The target was a protein containing a type I restriction modification DNA specificity domain, from an uncultured Sulfurovum species, with this sequence: MKLGEIADVVKGAYLFEGGKAKKTYMYKELSMLALEPVAFLDERKVIVVDATQKVSASQLTRAGDVVVSLYSPMIACYVEKAQEGYVVPHYMSIIRVKSHLRLDSRFIVHFINSVRGRRILLKTSEDFSSSRPTTLPIRALKEVELLAGANNLMENT

The starting design was a minibinder of 63 residues: MLTEEQKEDFKEYLEWLKKNRDRIKKSGYTVEGIIFSMLLFFKGILSEEEFEELKEIVKKHRN

Co-folded model of the target and the binder:
Amino acid sequence: MKLGEIADVVKGAYLFEGGKAKKTYMYKELSMLALEPVAFLDERKVIVVDATQKVSASQLTRAGDVVVSLYSPMIACYVEKAQEGYVVPHYMSIIRVKSHLRLDSRFIVHFINSVRGRRILLKTSEDFSSSRPTTLPIRALKEVELLAGANNLMENT
Amino acid sequence: MLTEEQKEDFKEYLEWLKKNRDRIKKSGYTVEGIIFSMLLFFKGILSEEEFEELKEIVKKHRN
Repeated sequence: MKLGEIADVVKGAYLFEGGKAKKTYMYKELSMLALEPVAFLDERKVIVVDATQKVSASQLTRAGDVVVSLYSPMIACYVEKAQEGYVVPHYMSIIRVKSHLRLDSRFIVHFINSVRGRRILLKTSEDFSSSRPTTLPIRALKEVELLAGANNLMENT
Repeated sequence: MLTEEQKEDFKEYLEWLKKNRDRIKKSGYTVEGIIFSMLLFFKGILSEEEFEELKEIVKKHRN
């Protein structure tokens, strides 16, 4: 089964700070340092941003989300209940298991951070750049195949 | 039939859950509860043969 079939993949938000904007919206945004523990977020590494526009509610962290860096090294972290409501920046993505599915998203976190998972992600993105791409396209995340028989592709539904 | 690589991915995930048991408990979950939820999910998606393979992996990694 492909990741895009079981999860929504949400692109992180671009925030523009408002030097002269009359109305701003205060957010707590994840930084790259928040991902450094690997697998678990460090919420002490959020930054405060006074943005000129509201972000979509879908671009805020929710419990059970997977946040992944789109830059190399690609690090995935699980979002705990106490870590809801942070803005995910544009150089990260959210992998959000569809609400009717009982898949534990820690399976996705572990896979992305694993040697085999990283190799698959790099191979999937290979057509975009040189032998070592620096960013992971959102489309490549959706095409990642999780725990499913290789024969599923051959059977065609 | 699950591939050997897919089975190994799942085994490594189970070991990772056990290694992080205390952190997971702090989040309000149990390793056993997570594994049960994963079995319910995969029962709806995998073939009977694939699901039996998954159950055997869980049995061998219970302890």

The binder laid its first two helices across a site made largely of one target helix and nearby loops. In the middle were the target's Arg106, Phe107 and His110. To one side lay its Phe40, Glu80 and Lys81, and to the other a hydrophobic patch formed by its Met1, Leu101, Leu103 and Leu147. Every structure and effect on binding described here was computed, so each is a presumably sensible estimate that no experiment has checked.

Round 1 tried R23H+L54Q on the starting binder, our initial working design, and the variant ranked far lower. Binder Arg23, on the first helix, had rested against target Phe40 and formed a salt bridge with Glu80. Histidine is shorter and mostly neutral, so it probably could not supply that pairing. However, the variant could not be placed reliably on the target, and replacing Leu54, off the interface in the binder's third helix, may also have disturbed the fold.

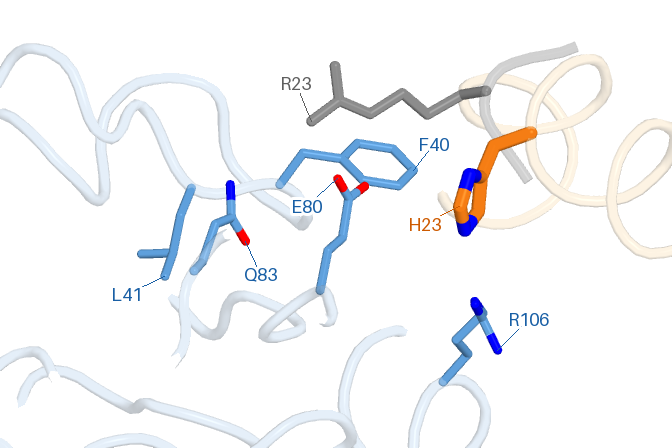
R23H is overlaid on the earlier pose near target Phe40 and Glu80, with the old side chain gray, the new one orange and target residues blue. These views use one predicted model apiece and draw its polar contacts as dashes; some don't hold up in repeat predictions, and the text doesn't count them.

Round 2, Y13T+L54H, scored far below the working design. Binder Tyr13 had sat at the center of the site, touching target Arg106, Phe107 and His110 and hydrogen bonding to Asp104. No dependable complex emerged. A small threonine would plausibly leave that space unfilled, although the second mutation again complicated the reading.

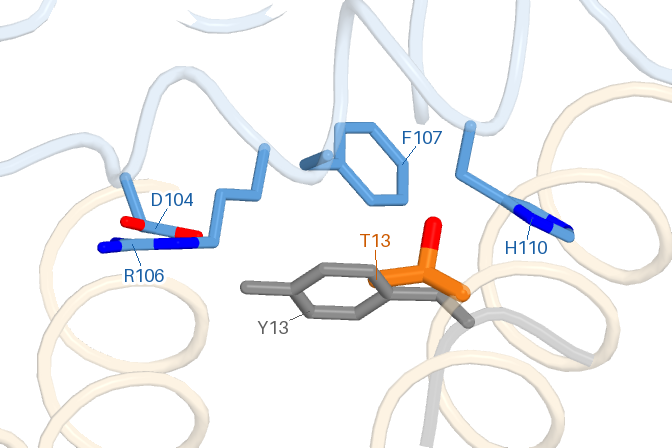
Y13T is overlaid on the earlier pose among target Asp104, Arg106, Phe107 and His110.

In round 3, S27N+M38F was predicted to bind far more tightly and became the working design. Binder Asn27 kept the hydrogen bond that serine had made to target Glu80. On the second helix, Met38 had touched target Leu103, Asp104 and Phe107, whereas Phe38 concentrated on Phe107, perhaps benefiting from contact between aromatic rings. Nearby, binder Tyr13 moved its hydrogen bond from target Asp104 to the backbone of Phe107, and binder Ser37 and Leu40 let go of target Arg102. Either mutation could have driven the gain.

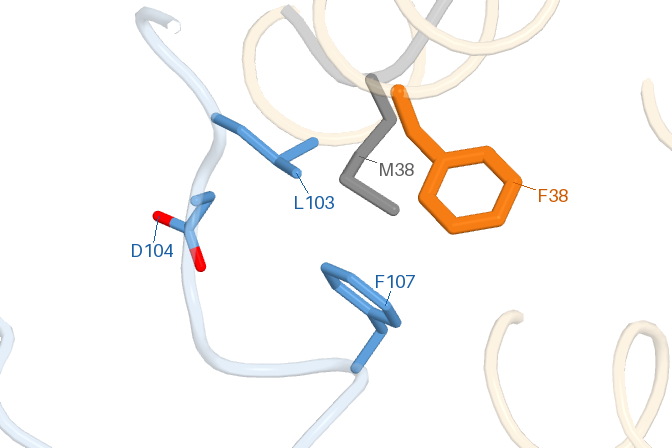
M38F is shown with target Leu103, Asp104 and Phe107.

Round 4 brought R23Q+I45L, which ranked far lower. Binder Gln23 still touched target Phe40, but offered Glu80 a neutral hydrogen bond in place of a salt bridge. Leu45, at the end of the binder's second helix, met target Met1 as isoleucine had. The missing charge was a likely cost, and binder Tyr13 also lost its hydrogen bond to the target backbone.

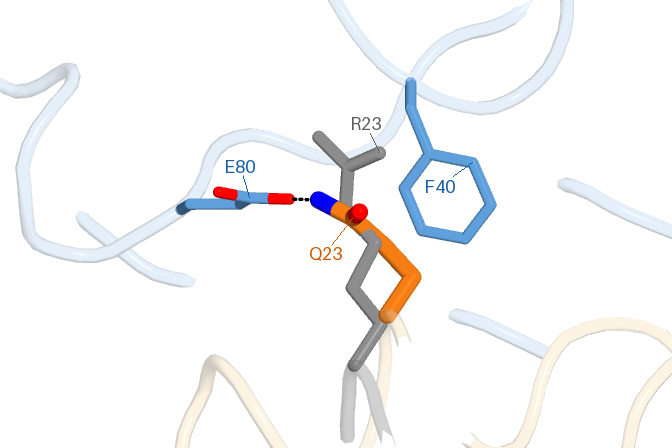
R23Q is shown beside target Phe40 and Glu80.

With N20Y+I45V, round 5 scored above the working design, and both mutations were carried forward. Binder position 20 still lay against target Phe40 and position 45 against target Met1, while binder Gln6 gained a hydrogen bond to the backbone of target Ala148. Tyrosine may have covered the phenylalanine better than asparagine did, but its contribution could not be separated from valine's.

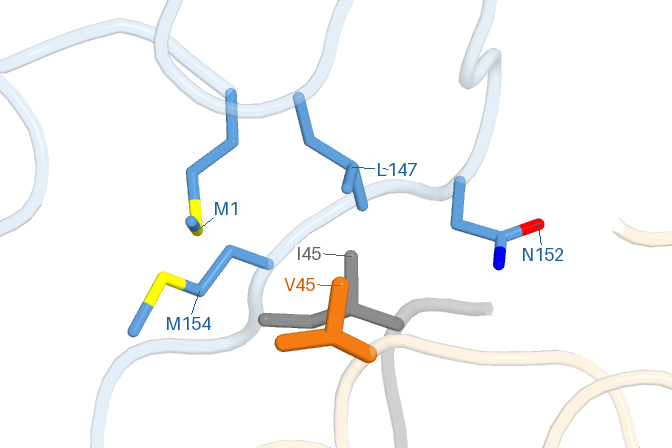
I45V appears with target Met1, Leu147, Asn152 and Met154.

Round 6 tested E12D+Y13R, and predicted binding was far weaker. Binder Glu12 had only grazed target His110, while Tyr13 had been closely engaged. Arginine there would replace an aromatic ring with a positive charge beside target Arg106, which may explain why the variant found no convincing binding position.

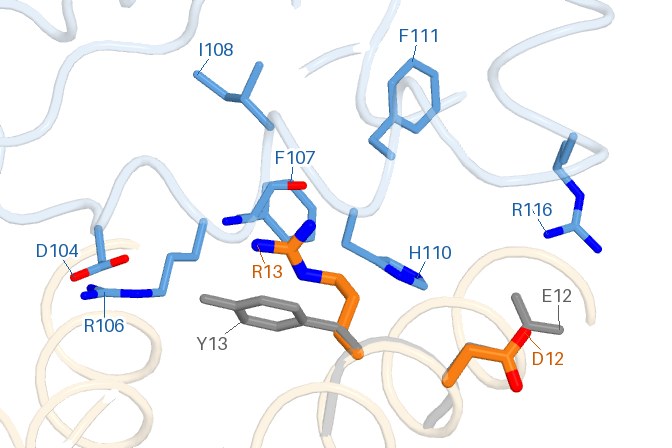
E12D+Y13R is overlaid on the earlier pose near target Arg106, Phe107 and His110.

Round 7, Y29D+I35V, ranked higher and gave the next working design. In the loop after the binder's first helix, Tyr29 had leaned on target Arg106, and Asp29 now formed a salt bridge with it. Binder Asn27 also gained contact with target Lys81. Pairing opposite charges was an appealing explanation, since position 35 had no lasting target contact before or after, though valine could have acted through the fold.

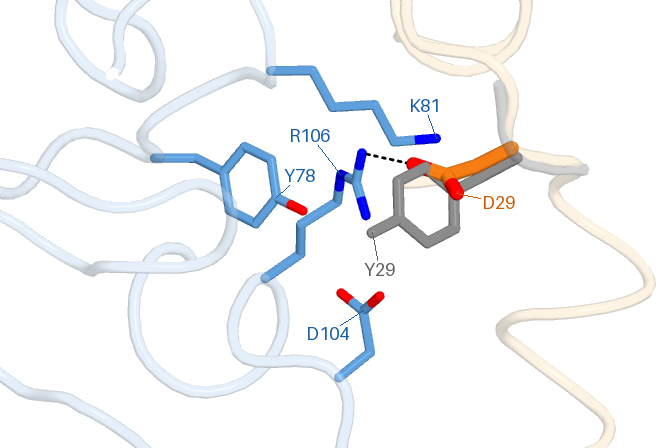
Y29D is shown with target Tyr78, Lys81, Asp104 and Arg106.

In round 8, D9V+E50I was predicted to bind more weakly. Binder Asp9 had made a salt bridge with target Arg116, and valine touched target Phe107 instead. Binder position 50 lost a marginal contact with target Asn151. The new hydrophobic contact apparently did not repay these losses.

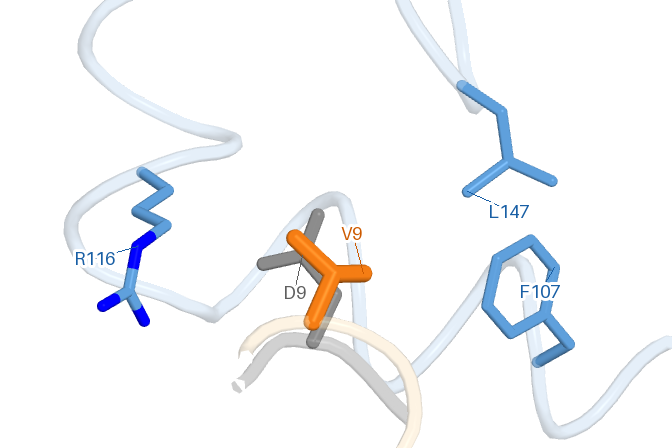
D9V appears with target Phe107, Arg116 and Leu147.

Round 9 introduced N27F+L46S and scored far below the working design. Binder Asn27 had made hydrogen bonds with target Lys81 involving both backbones. Phenylalanine lost them and lay against target Phe40 and Glu80. Meanwhile, serine removed the faint contact of binder Leu46 with target Ala150 and Asn151. The lost hydrogen bonds, a loosened binder loop, or both could have been responsible.

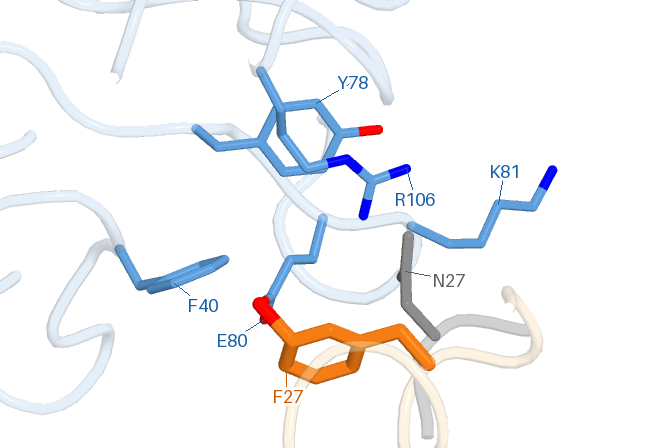
N27F is shown near target Phe40, Glu80 and Lys81.

The pair in round 10, I24R+F42Y, ranked far lower. Binder Ile24 had touched target Arg106, and Phe42 had nestled among target Met1, Phe107 and Leu147. The variant's placement was too uncertain to read contacts from. Chemically, arginine risked repelling the target's arginine, and tyrosine risked burying a hydroxyl in oily surroundings.

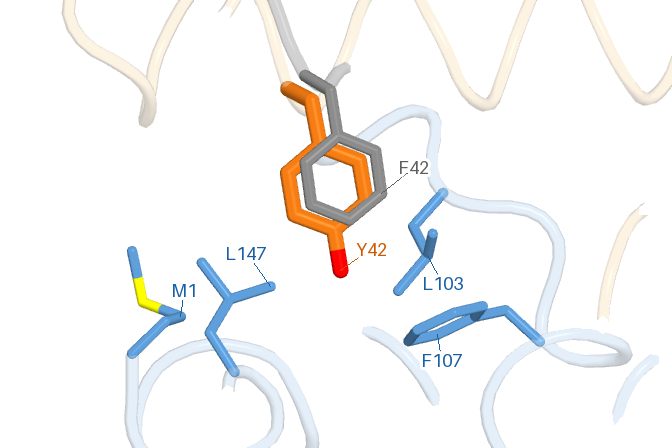
F42Y is shown among target Met1, Leu103, Phe107 and Leu147.

Round 11 made F41Y+V45D, which scored below the working design. Binder Tyr41 kept the phenylalanine's contacts with target Met1, Leu101 and Leu103 and added Ile6, while binder Asp45 nearly withdrew from target Met1. Both mutations brought polar groups to a hydrophobic patch, where shedding their water was probably costly.

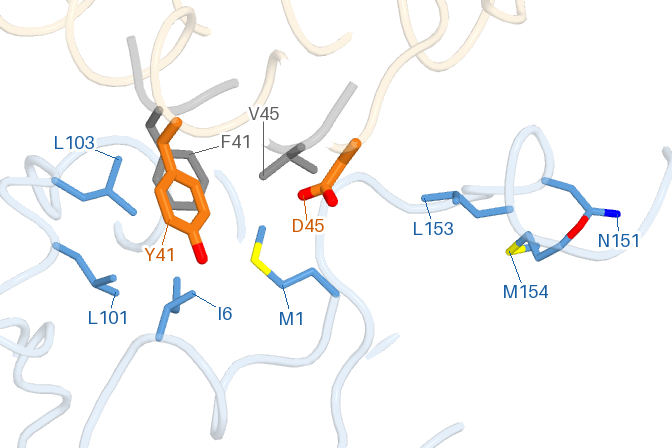
F41Y+V45D appears with target Met1, Ile6, Leu101 and Leu103.

In round 12, Y20H+V45I ranked about level with the working design, which was retained. Binder His20 still met target Phe40, and Ile45 still met target Met1, though binder Trp16 lost contact with target Ala39. Another ring and another branched hydrophobic residue seemed acceptable, at least together.

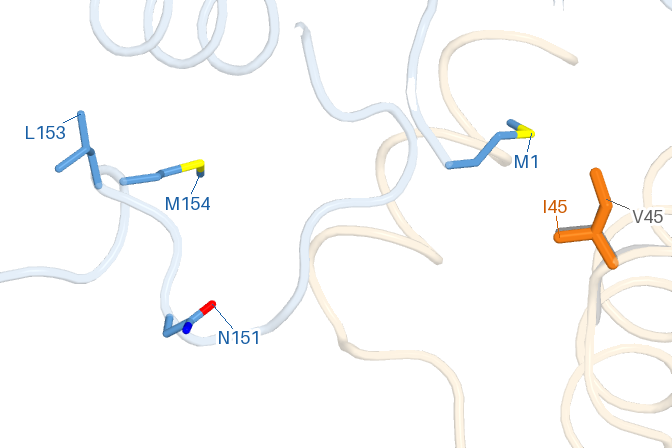
V45I is shown with target Met1, Asn151, Leu153 and Met154.

Round 13, F42G+L46I, was predicted to bind far more weakly. Glycine removed the binder ring that had joined target Met1, Phe107 and Leu147, and it also tends to destabilize helices. That seemed a likelier cause than the conservative swap at the binder's peripheral Leu46, but there was no trustworthy complex to inspect.

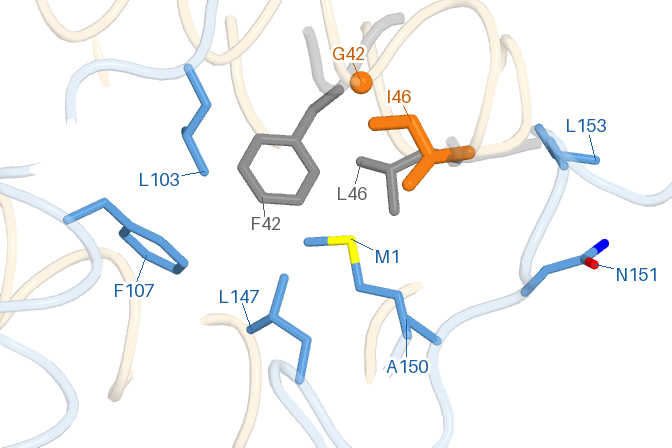
F42G+L46I is overlaid on the earlier pose near target Met1, Phe107, Leu147 and Asn151.

Round 14 combined Y13L+R23Q and ranked lower. Binder Leu13 kept contact with target Phe107 and His110 but lost Arg106 and the backbone hydrogen bond. Binder Gln23 again reduced the salt bridge with target Glu80 to a hydrogen bond. Leucine's hydrophobic bulk may have preserved part of tyrosine's role, since this variant held a defined position where those with threonine or arginine had not.

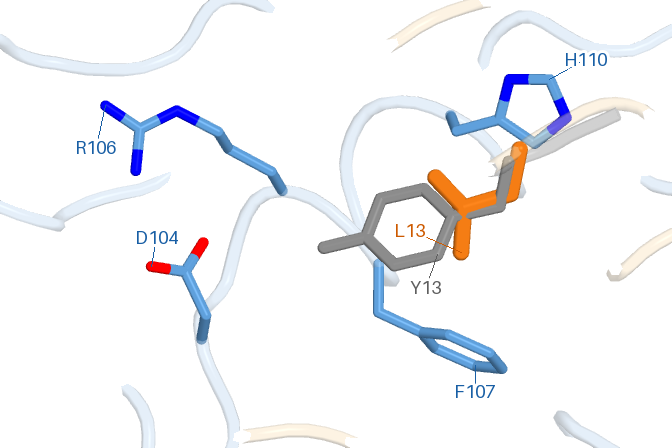
Y13L appears among target Asp104, Arg106, Phe107 and His110.

For N27D+V45I in round 15, predicted binding was essentially unchanged, and the working design stayed. Binder Asp27 preserved the hydrogen bonds with target Lys81 and added salt bridges to Lys81 and Arg106, but it also sat near the target's negative Glu80. Attraction and repulsion may have cancelled. Binder Ile45 maintained the contact with target Met1.

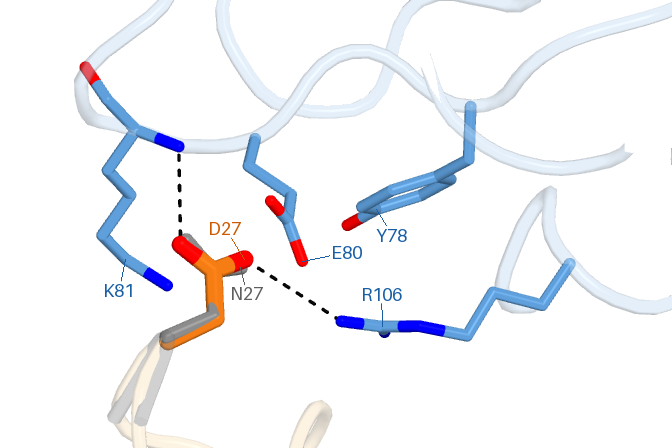
N27D is shown with target Tyr78, Glu80, Lys81 and Arg106.

Round 16 tried N27Y+F41I, which scored far below the working design. Binder Tyr27 touched target Glu80, Lys81 and Ala82 without asparagine's hydrogen bonds. Binder Ile41 reached target Arg102 and Leu103 but gave up Met1 and Leu101, and binder Val45 lost target Met1 too. Both flanks of the interface changed, so neither mutation could take the blame alone.

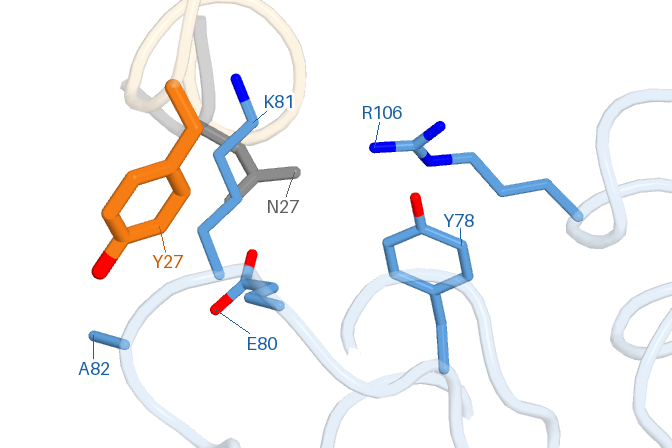
N27Y appears near target Glu80, Lys81 and Ala82.

The best design overall was the one from round 7, which carried N20Y+S27N+Y29D+I35V+M38F+I45V, ranked far higher than the start and had a confidently predicted interface: MLTEEQKEDFKEYLEWLKKYRDRIKKNGDTVEGIVFSFLLFFKGVLSEEEFEELKEIVKKHRN

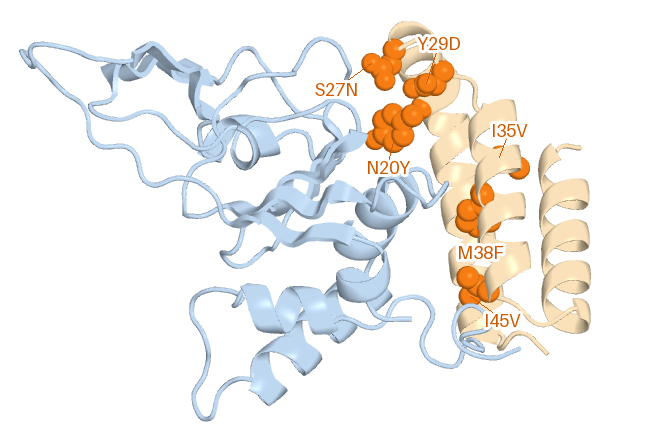
The final complex is shown with the target pale blue, the binder pale orange and side chains that differ from the start as orange spheres.

So what did this target want? Mutations came in pairs, which left each preference an inference. At the center, the predictions favored aromatic binder residues, with Tyr13 against target Arg106, Phe107 and His110, and Phe38 against target Phe107. Binder Trp16 lay alongside but was never varied. Over the hydrophobic patch around target Met1, they favored binder Phe41 and Phe42, with valine or isoleucine at 45. Against target Phe40, they favored a ring at binder position 20.

Around that core, the predictions favored complementary charges: binder Asp9 for target Arg116, binder Arg23 for target Glu80, and binder Asp29 for target Arg106. Binder position 27 suited a compact polar residue, asparagine or aspartate. The binder changes to avoid, on this evidence, were removing the charges at 9 and 23, placing positive residues at 13 or 24 beside target Arg106, putting a bulky ring at 27, giving up the rings at 13, 41 or 42, and bringing polar groups onto the hydrophobic patch.